Q: The target is a DsrE family protein from Pseudomonadota.

Target sequence: MNLPRTFVALTLLLWLSPAAAESSPAGARFEQTPYGEQKVMFDFYFDEPAKINSALYWLRSFMNPLTEAPYGQAPEFMNIKVIIHGTEIVTVARHNEEKYRDAVARMRYYAQLGVEFRVCGLAAEDYGYRREDFQDFIVITPSAITELAHWQQQGYALITPQVLERRHSIESIR

Starting binder: QDYYYFFGYDDDDEMDYQDMREELMILLVEAKYNGDSPGERKEIAEKMQSKIDEMESKGYDTDYFKKKLDKFRKQ

Here is the predicted structure of the unmutated complex.
Amino acid sequence: MNLPRTFVALTLLLWLSPAAAESSPAGARFEQTPYGEQKVMFDFYFDEPAKINSALYWLRSFMNPLTEAPYGQAPEFMNIKVIIHGTEIVTVARHNEEKYRDAVARMRYYAQLGVEFRVCGLAAEDYGYRREDFQDFIVITPSAITELAHWQQQGYALITPQVLERRHSIESIR
Amino acid sequence: QDYYYFFGYDDDDEMDYQDMREELMILLVEAKYNGDSPGERKEIAEKMQSKIDEMESKGYDTDYFKKKLDKFRKQ
């Protein structure tokens, strides 16, 4: 006696029972967002040169998770551009390297990983800087504003670091 | 993380390792571009040694960085 086709379909559904999602009554859940190919531009525009240190941690916070499993992306394929046009421009002037040594060393390391550091030519003129006054990993461009428009038109995501003055220790407010 | 090591992962150890490795890579860059005076060389070497010792205390592999530090001290 042949089984009806409907009965066979029901048997297959029993084999394909959906996996029950486990729920946790405690707190937030973790989600591994499926990040793909990156094209990202960081807009550095600060009123204090030392704010570049915190902004470079935003860069690190972007790169490091993407290099880890399950993503495994190399930084040189993340298409990272940094636009420099605030007071922090002084940190990449070669004669100031001793004062900003840690930041310069970090930026030079990131440049070796493929991060581009692009300085606004108009801002450089305001500071009286010429091309030869900058660190060798710096690219000078005509205008940061034109850079920002151009790369957004090329599909780059824009990240504008918010560097806030520390008013509290974490312990005092947690 | 962890995938560095391909065997599974320990997120806390992976974050610590990646942070310490980055600090040493930055010190290697500083050594290349700023290690001209004996005082600067001594300071950089001490920072590298201190971070290597911390990594070893956590069981991390430091062979690459120990070789780089040894080479730097001989210059």

A: All structures and binding effects here are a model's predictions, not measurements.

Q: In the first round, would M15R+D19S+I26F+E40A be expected to raise or lower binding?

A: Lower it sharply, most likely. In the starting template, binder D19 and E40 form salt bridges with target R60 and R101, I26 rests against target A105, R106 and Y109, and M15 has no steady contact. The variant cannot be placed reliably. Lost charge pairs or crowding by phenylalanine could be responsible.

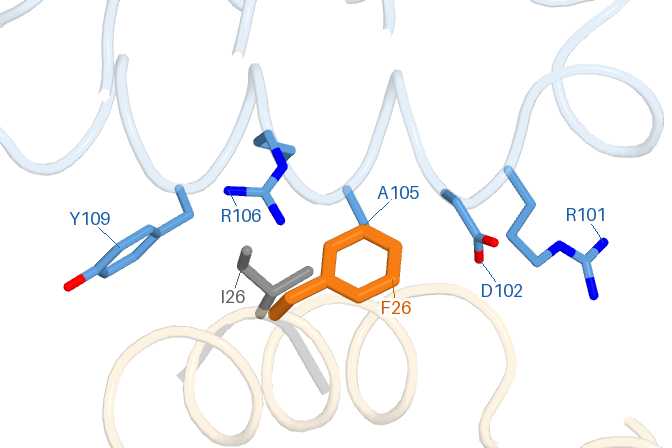
I26F laid onto the earlier pose near target A105, R106 and Y109, with the old side chain gray, the new one orange and target residues blue. Dashes in these pictures mark polar contacts in a single prediction; the discussion ignores those that don't recur across predictions.

Q: If we introduced E23N, should we expect the binder to improve?

A: No, expect no meaningful change. Binder E23, in helix 2, has no steady partner, and asparagine only grazes target R106, so little seems lost or gained. The template stays.

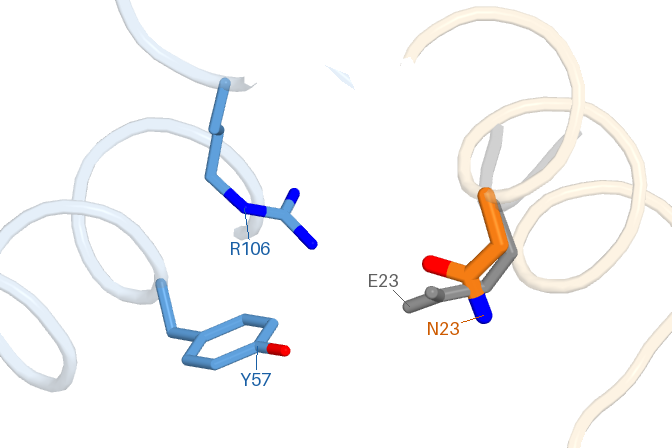
E23N with target Y57 and R106.

Q: Does D19Y+Y33Q represent an improvement?

A: No, a large predicted regression, with no dependable pose. The binder gives up both the D19 salt bridge to target R60 and the aromatic ring of Y33 against target R108. Either loss could matter.

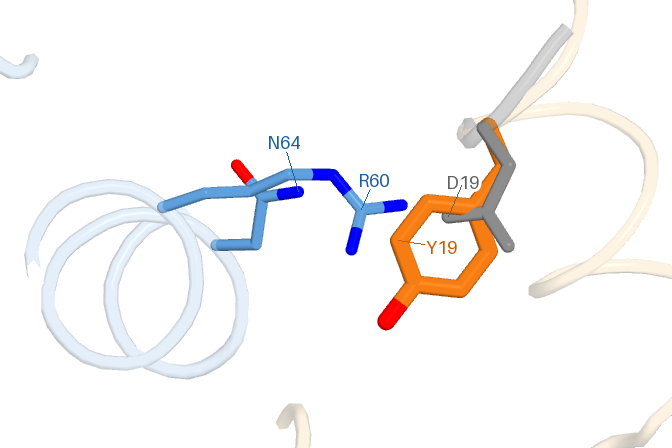
D19Y laid onto the earlier pose near target R60 and N64.

Q: How does F6G+M25F change binding?

A: It boosts predicted binding and becomes the template. Binder F6, in the N-terminal loop, has no steady contact, and glycine just brushes target Y57. Its neighbors gain more: the Y5 backbone hydrogen-bonds to target S54, and F7 settles against target L56 and R60. In helix 2, F25 meets target Y109 as methionine did. Glycine may let the loop settle, and phenylalanine may suit the tyrosine ring, but their contributions cannot be separated.

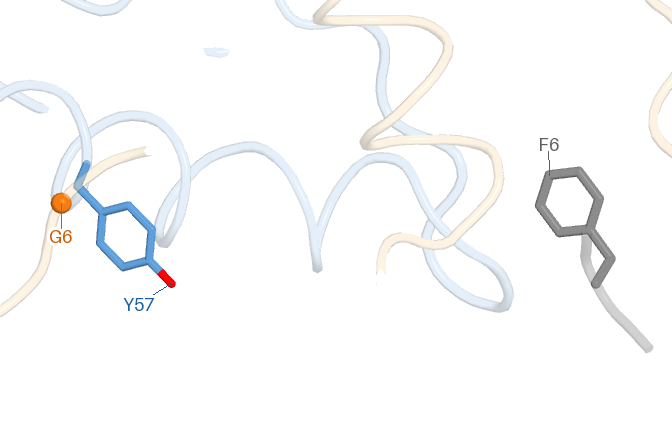
F6G near target Y57, with the old binder laid onto the new pose.

Q: How would you characterise the impact of D2Y+V29Q+N34W+E40T on the bound state?

A: It is strongly destabilised in the prediction, leaving no trustworthy pose. In the template, binder D2 lies against target R166 and pairs backbones with it, V29 contacts target R108 and Y109, N34 skims target E97, and E40 bridges to target R101. Removing acids near arginines and making a hydrophobic contact polar are both plausible costs.

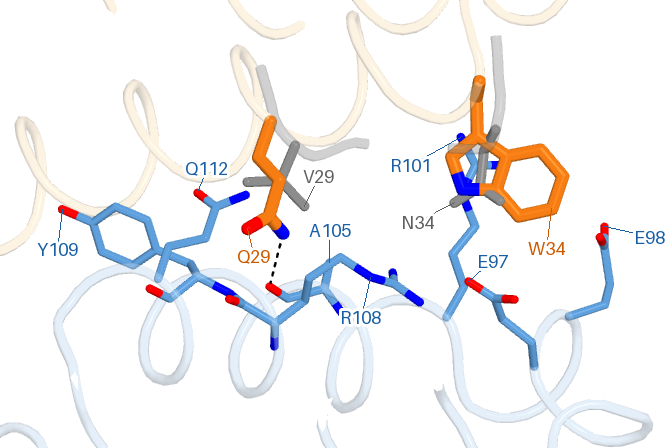
V29Q and N34W with target E97, R101, R108 and Y109.

Q: Relative to the template, would D16H be expected to raise or lower binding?

A: Neither; it would likely leave predicted binding unchanged. Neither side chain at this binder loop position holds a steady target contact. A salt bridge appears between binder E23 and target R106 without evident benefit, and the template stays.

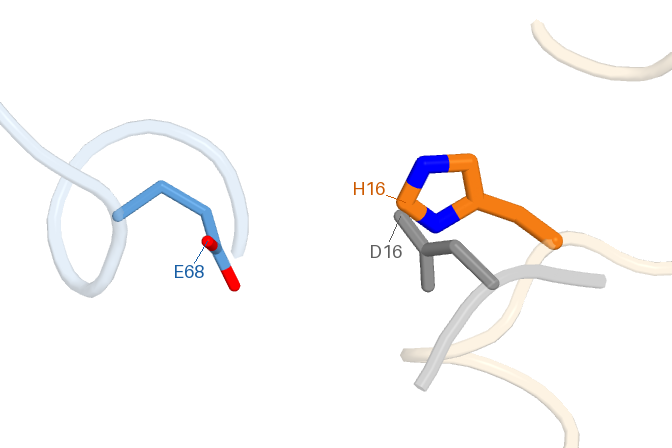
D16H near target E68.

Q: Should we expect Y4D to improve the binder?

A: No, expect a decline. Binder Y4 lies along target L164, E165 and R166, with hydrogen bonds to target S54 and the backbone of R167 and H168. Aspartate keeps the backbone pairing with target L164 and still touches R166, but loses those other hydrogen bonds and the E165 contact. Binder Y3, Y5 and F7 also lose contacts, although F7 finds new ones. The tyrosine's reach probably helps seat the whole loop.

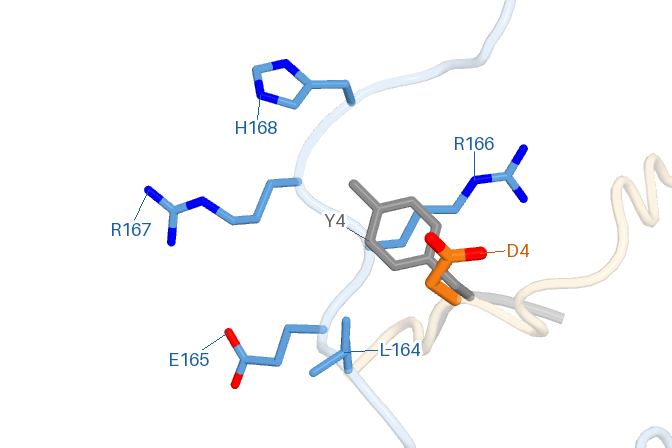
Y4D beside target L164 through H168.

Q: Is F7E+D19E+E30Q+Y33F an improvement?

A: No, a severe predicted regression, and the binding pose becomes uncertain. Binder F7 nestles among target L56, Y57, R60 and R106, where glutamate would put a charge in place of a hydrophobic ring. That is a plausible cause, but the milder substitutions also alter binder residues that contact target R60, R101, A105 and R108.

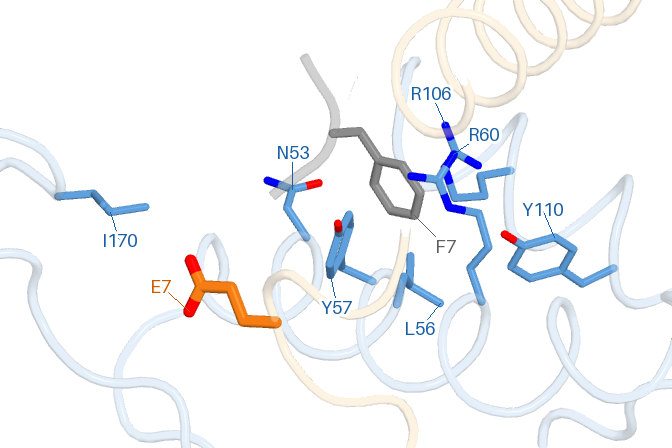
F7E laid onto the earlier pose near target L56, Y57, R60 and R106.

Q: Briefly, what does D16E do to binding?

A: It erodes predicted binding badly. Neither acid contacts the target steadily. Elsewhere, binder D10 gains a salt bridge to target R166, while Y5 loses its hydrogen bond to target S54 and F7 leaves target L56 and R60. The loop seems to be unseated, but the contacts don't explain why glutamate does this when histidine is tolerated.

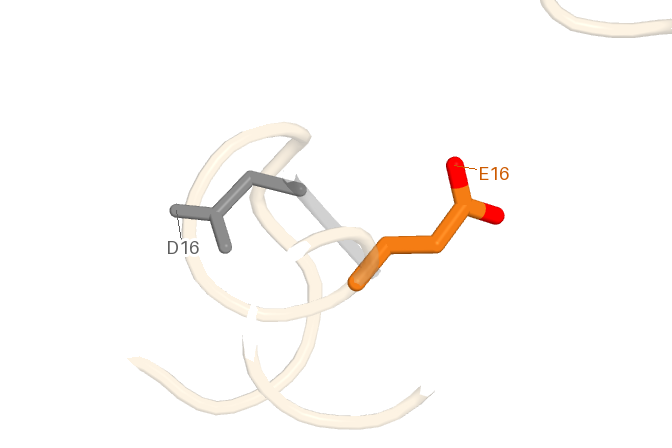
D16E, with the old binder laid onto the new pose and no target residue close enough to draw.

Q: What is the impact of Y33D on the bound state?

A: The modelled bound state is destabilised. Binder Y33, in helix 2, leans on target R108. Aspartate keeps that contact and adds a salt bridge, but it also sits close to the negatively charged target E97. Repulsion and the loss of the ring's broad surface may outweigh the new charge pair.

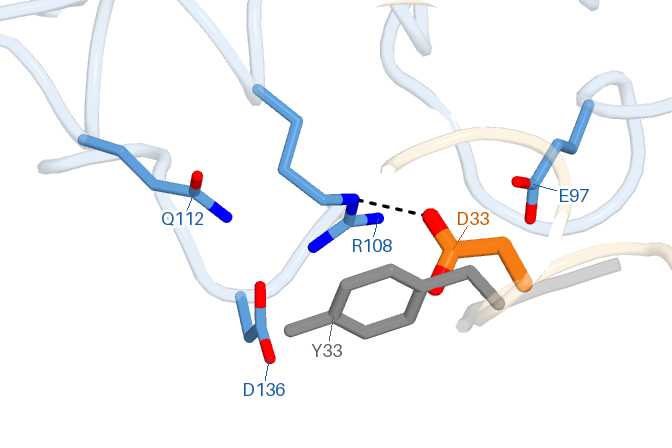
Y33D with target E97 and R108.

Q: Would Y3Q+E22D be expected to raise or lower binding?

A: Lower it, most likely, and the pose shifts. Binder Y3 fits among target A50, K51 and V163 through E165, whereas glutamine only pairs backbones with target R166. Binder Y4 moves into the vacated site, losing its pairing with target L164. Meanwhile, binder E22 bridges target R60 and R106 and hydrogen-bonds to Y110, but the shorter aspartate reaches only target Y109. Either disruption could account for the decline.

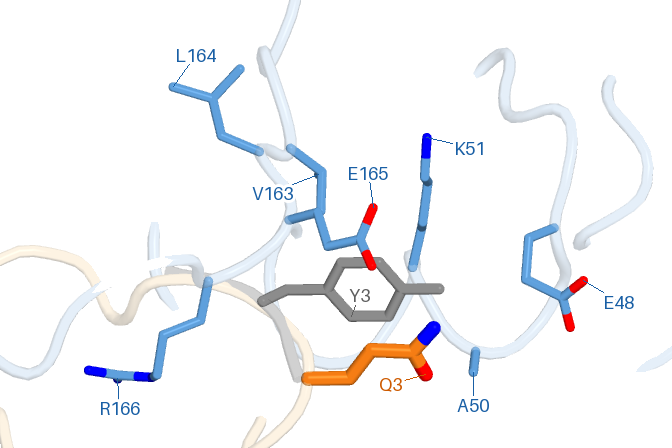
Y3Q with target A50, K51 and V163 through R166.

Q: If we introduced V29F, should we expect a better binder?

A: No, expect a decline. Phenylalanine keeps valine's contacts with target R108 and Y109 and extends to Q112, but binder E22 loses touch with target Y109. The larger ring may keep helix 2 from lying as closely.

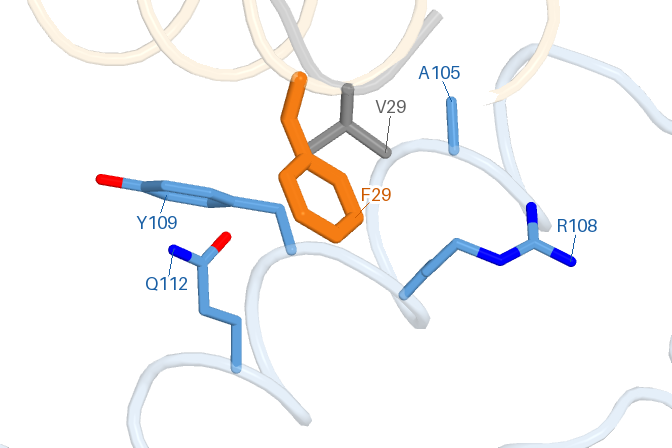
V29F with target A105, R108, Y109 and Q112.

Q: Does Q1S+F7Y+Q18I+F25Q represent an improvement?

A: No, a predicted regression. At binder position 7, tyrosine leaves phenylalanine's site among target L56, Y57, R60 and R106, making a backbone hydrogen bond to S61 instead. Binder S1 trades contact with target E165 for a faint one with R166, I18 touches the target as lightly as glutamine did, and Q25 still meets target Y109. The binder's Y5 also loses its hydrogen bond to target S54. A displaced loop is a reasonable suspect, though no substitution is isolated.

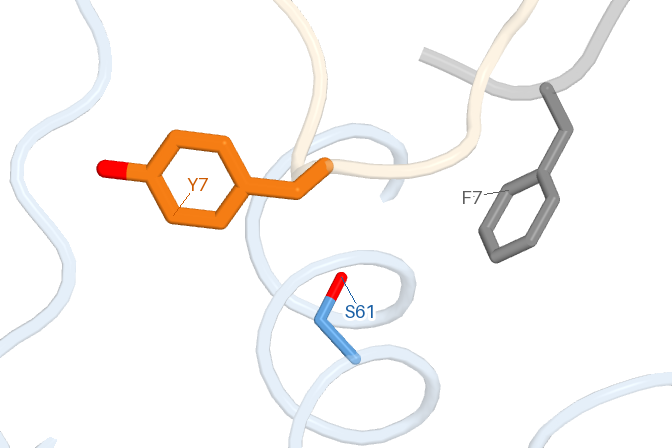
F7Y near target S61, with the old binder laid onto the new pose.

Q: How does E30L change binding?

A: It boosts predicted binding and joins the template. Leucine keeps glutamate's contacts with target R101 and A105. Binder V29 now reaches target A105 too, and binder Q18 and N34 gain hydrogen bonds to target N64 and E97. Leucine probably suits the alanine and the arginine's hydrocarbon stem, while removing an acid that lay near target D102 in the starting design.

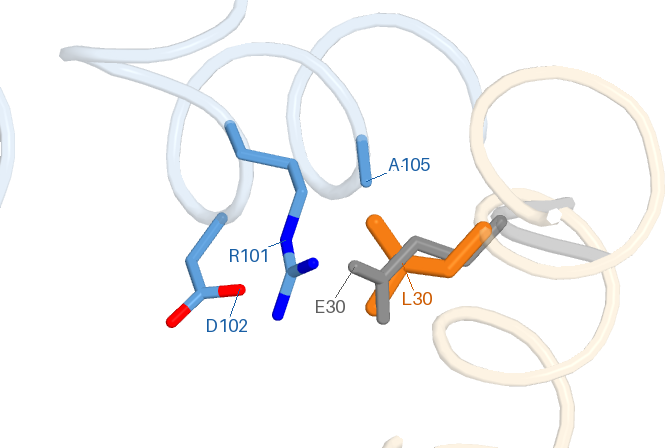
E30L with target R101, D102 and A105.

Q: How would you characterise the effect of Q18L+D19N+I26V+K47R on the bound state?

A: It is predicted to be stabilised, and all these substitutions are kept. Binder L18 gives up hydrogen bonds to target N64 and T67 and lies against N64 and E68. Binder N19 loses the salt bridge to target R60 but still touches it and hydrogen-bonds to N64, so that bridge appears dispensable here. Binder V26 retains isoleucine's contacts. In binder helix 3, R47 remains near the like-charged target R101 but adds a salt bridge to D102. No single substitution can take the credit.

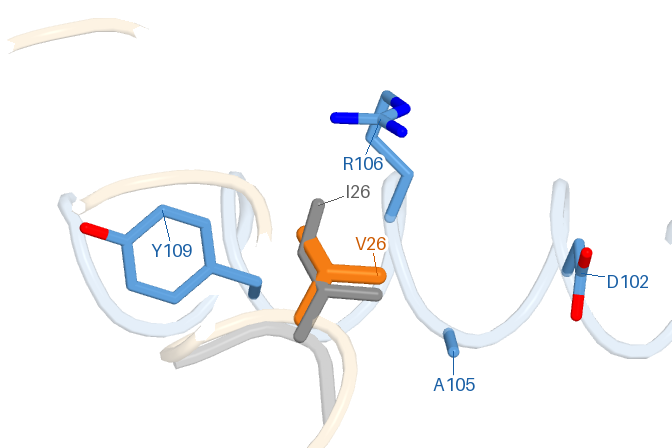
I26V with target D102, A105, R106 and Y109.

Q: Which design is best overall?

A: That last template, carrying F6G+Q18L+D19N+M25F+I26V+E30L+K47R. It is predicted to bind far better than the start, with a confidently modelled interface.

Final binder: QDYYYGFGYDDDDEMDYLNMREELFVLLVLAKYNGDSPGERKEIAERMQSKIDEMESKGYDTDYFKKKLDKFRKQ

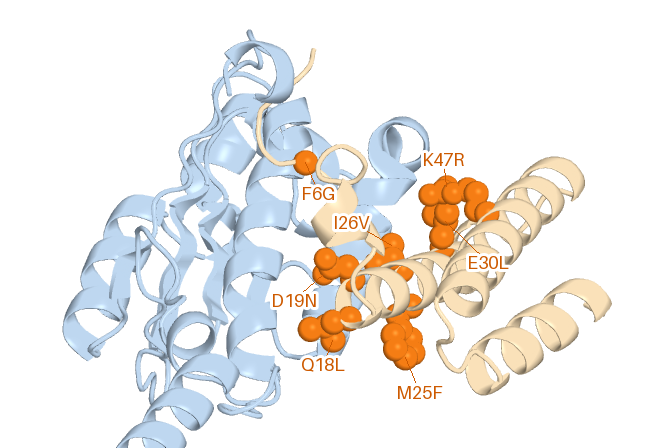
The final complex, with the target pale blue, the binder pale orange and side chains that differ from the start as orange spheres.

Q: What does this target want from a binder?

A: The predictions favor an aromatic N-terminal loop working together with helix 2. In the loop, binder D2 and Y4 pair backbones with target R166 and L164, Y3 fills the site by target A50 and K51, Y5 hydrogen-bonds to target S54, and F7 sits by target L56 and R60. Tyrosine at position 4 has the most direct support.

Along helix 2, they favor glutamate at 22, long enough to reach target R60, R106 and Y110. Beyond it comes a hydrophobic face against target R101, A105, R108 and Y109: phenylalanine at 25, compact valines at 26 and 29, leucine at 30 and tyrosine at 33. Binder G6, L18, N19 and R47 also belong to the favored design, though like F25 and V26 they are supported only in combination.

The predictions argue against aspartate at 4 or 33, a bulky ring at 29 and glutamate at 16, even though that position makes no steady contact. Replacing Y3, F7 or E22 looks risky, on evidence from combined substitutions. A new salt bridge is no guarantee of better predicted binding, especially when existing loop or helix contacts are lost.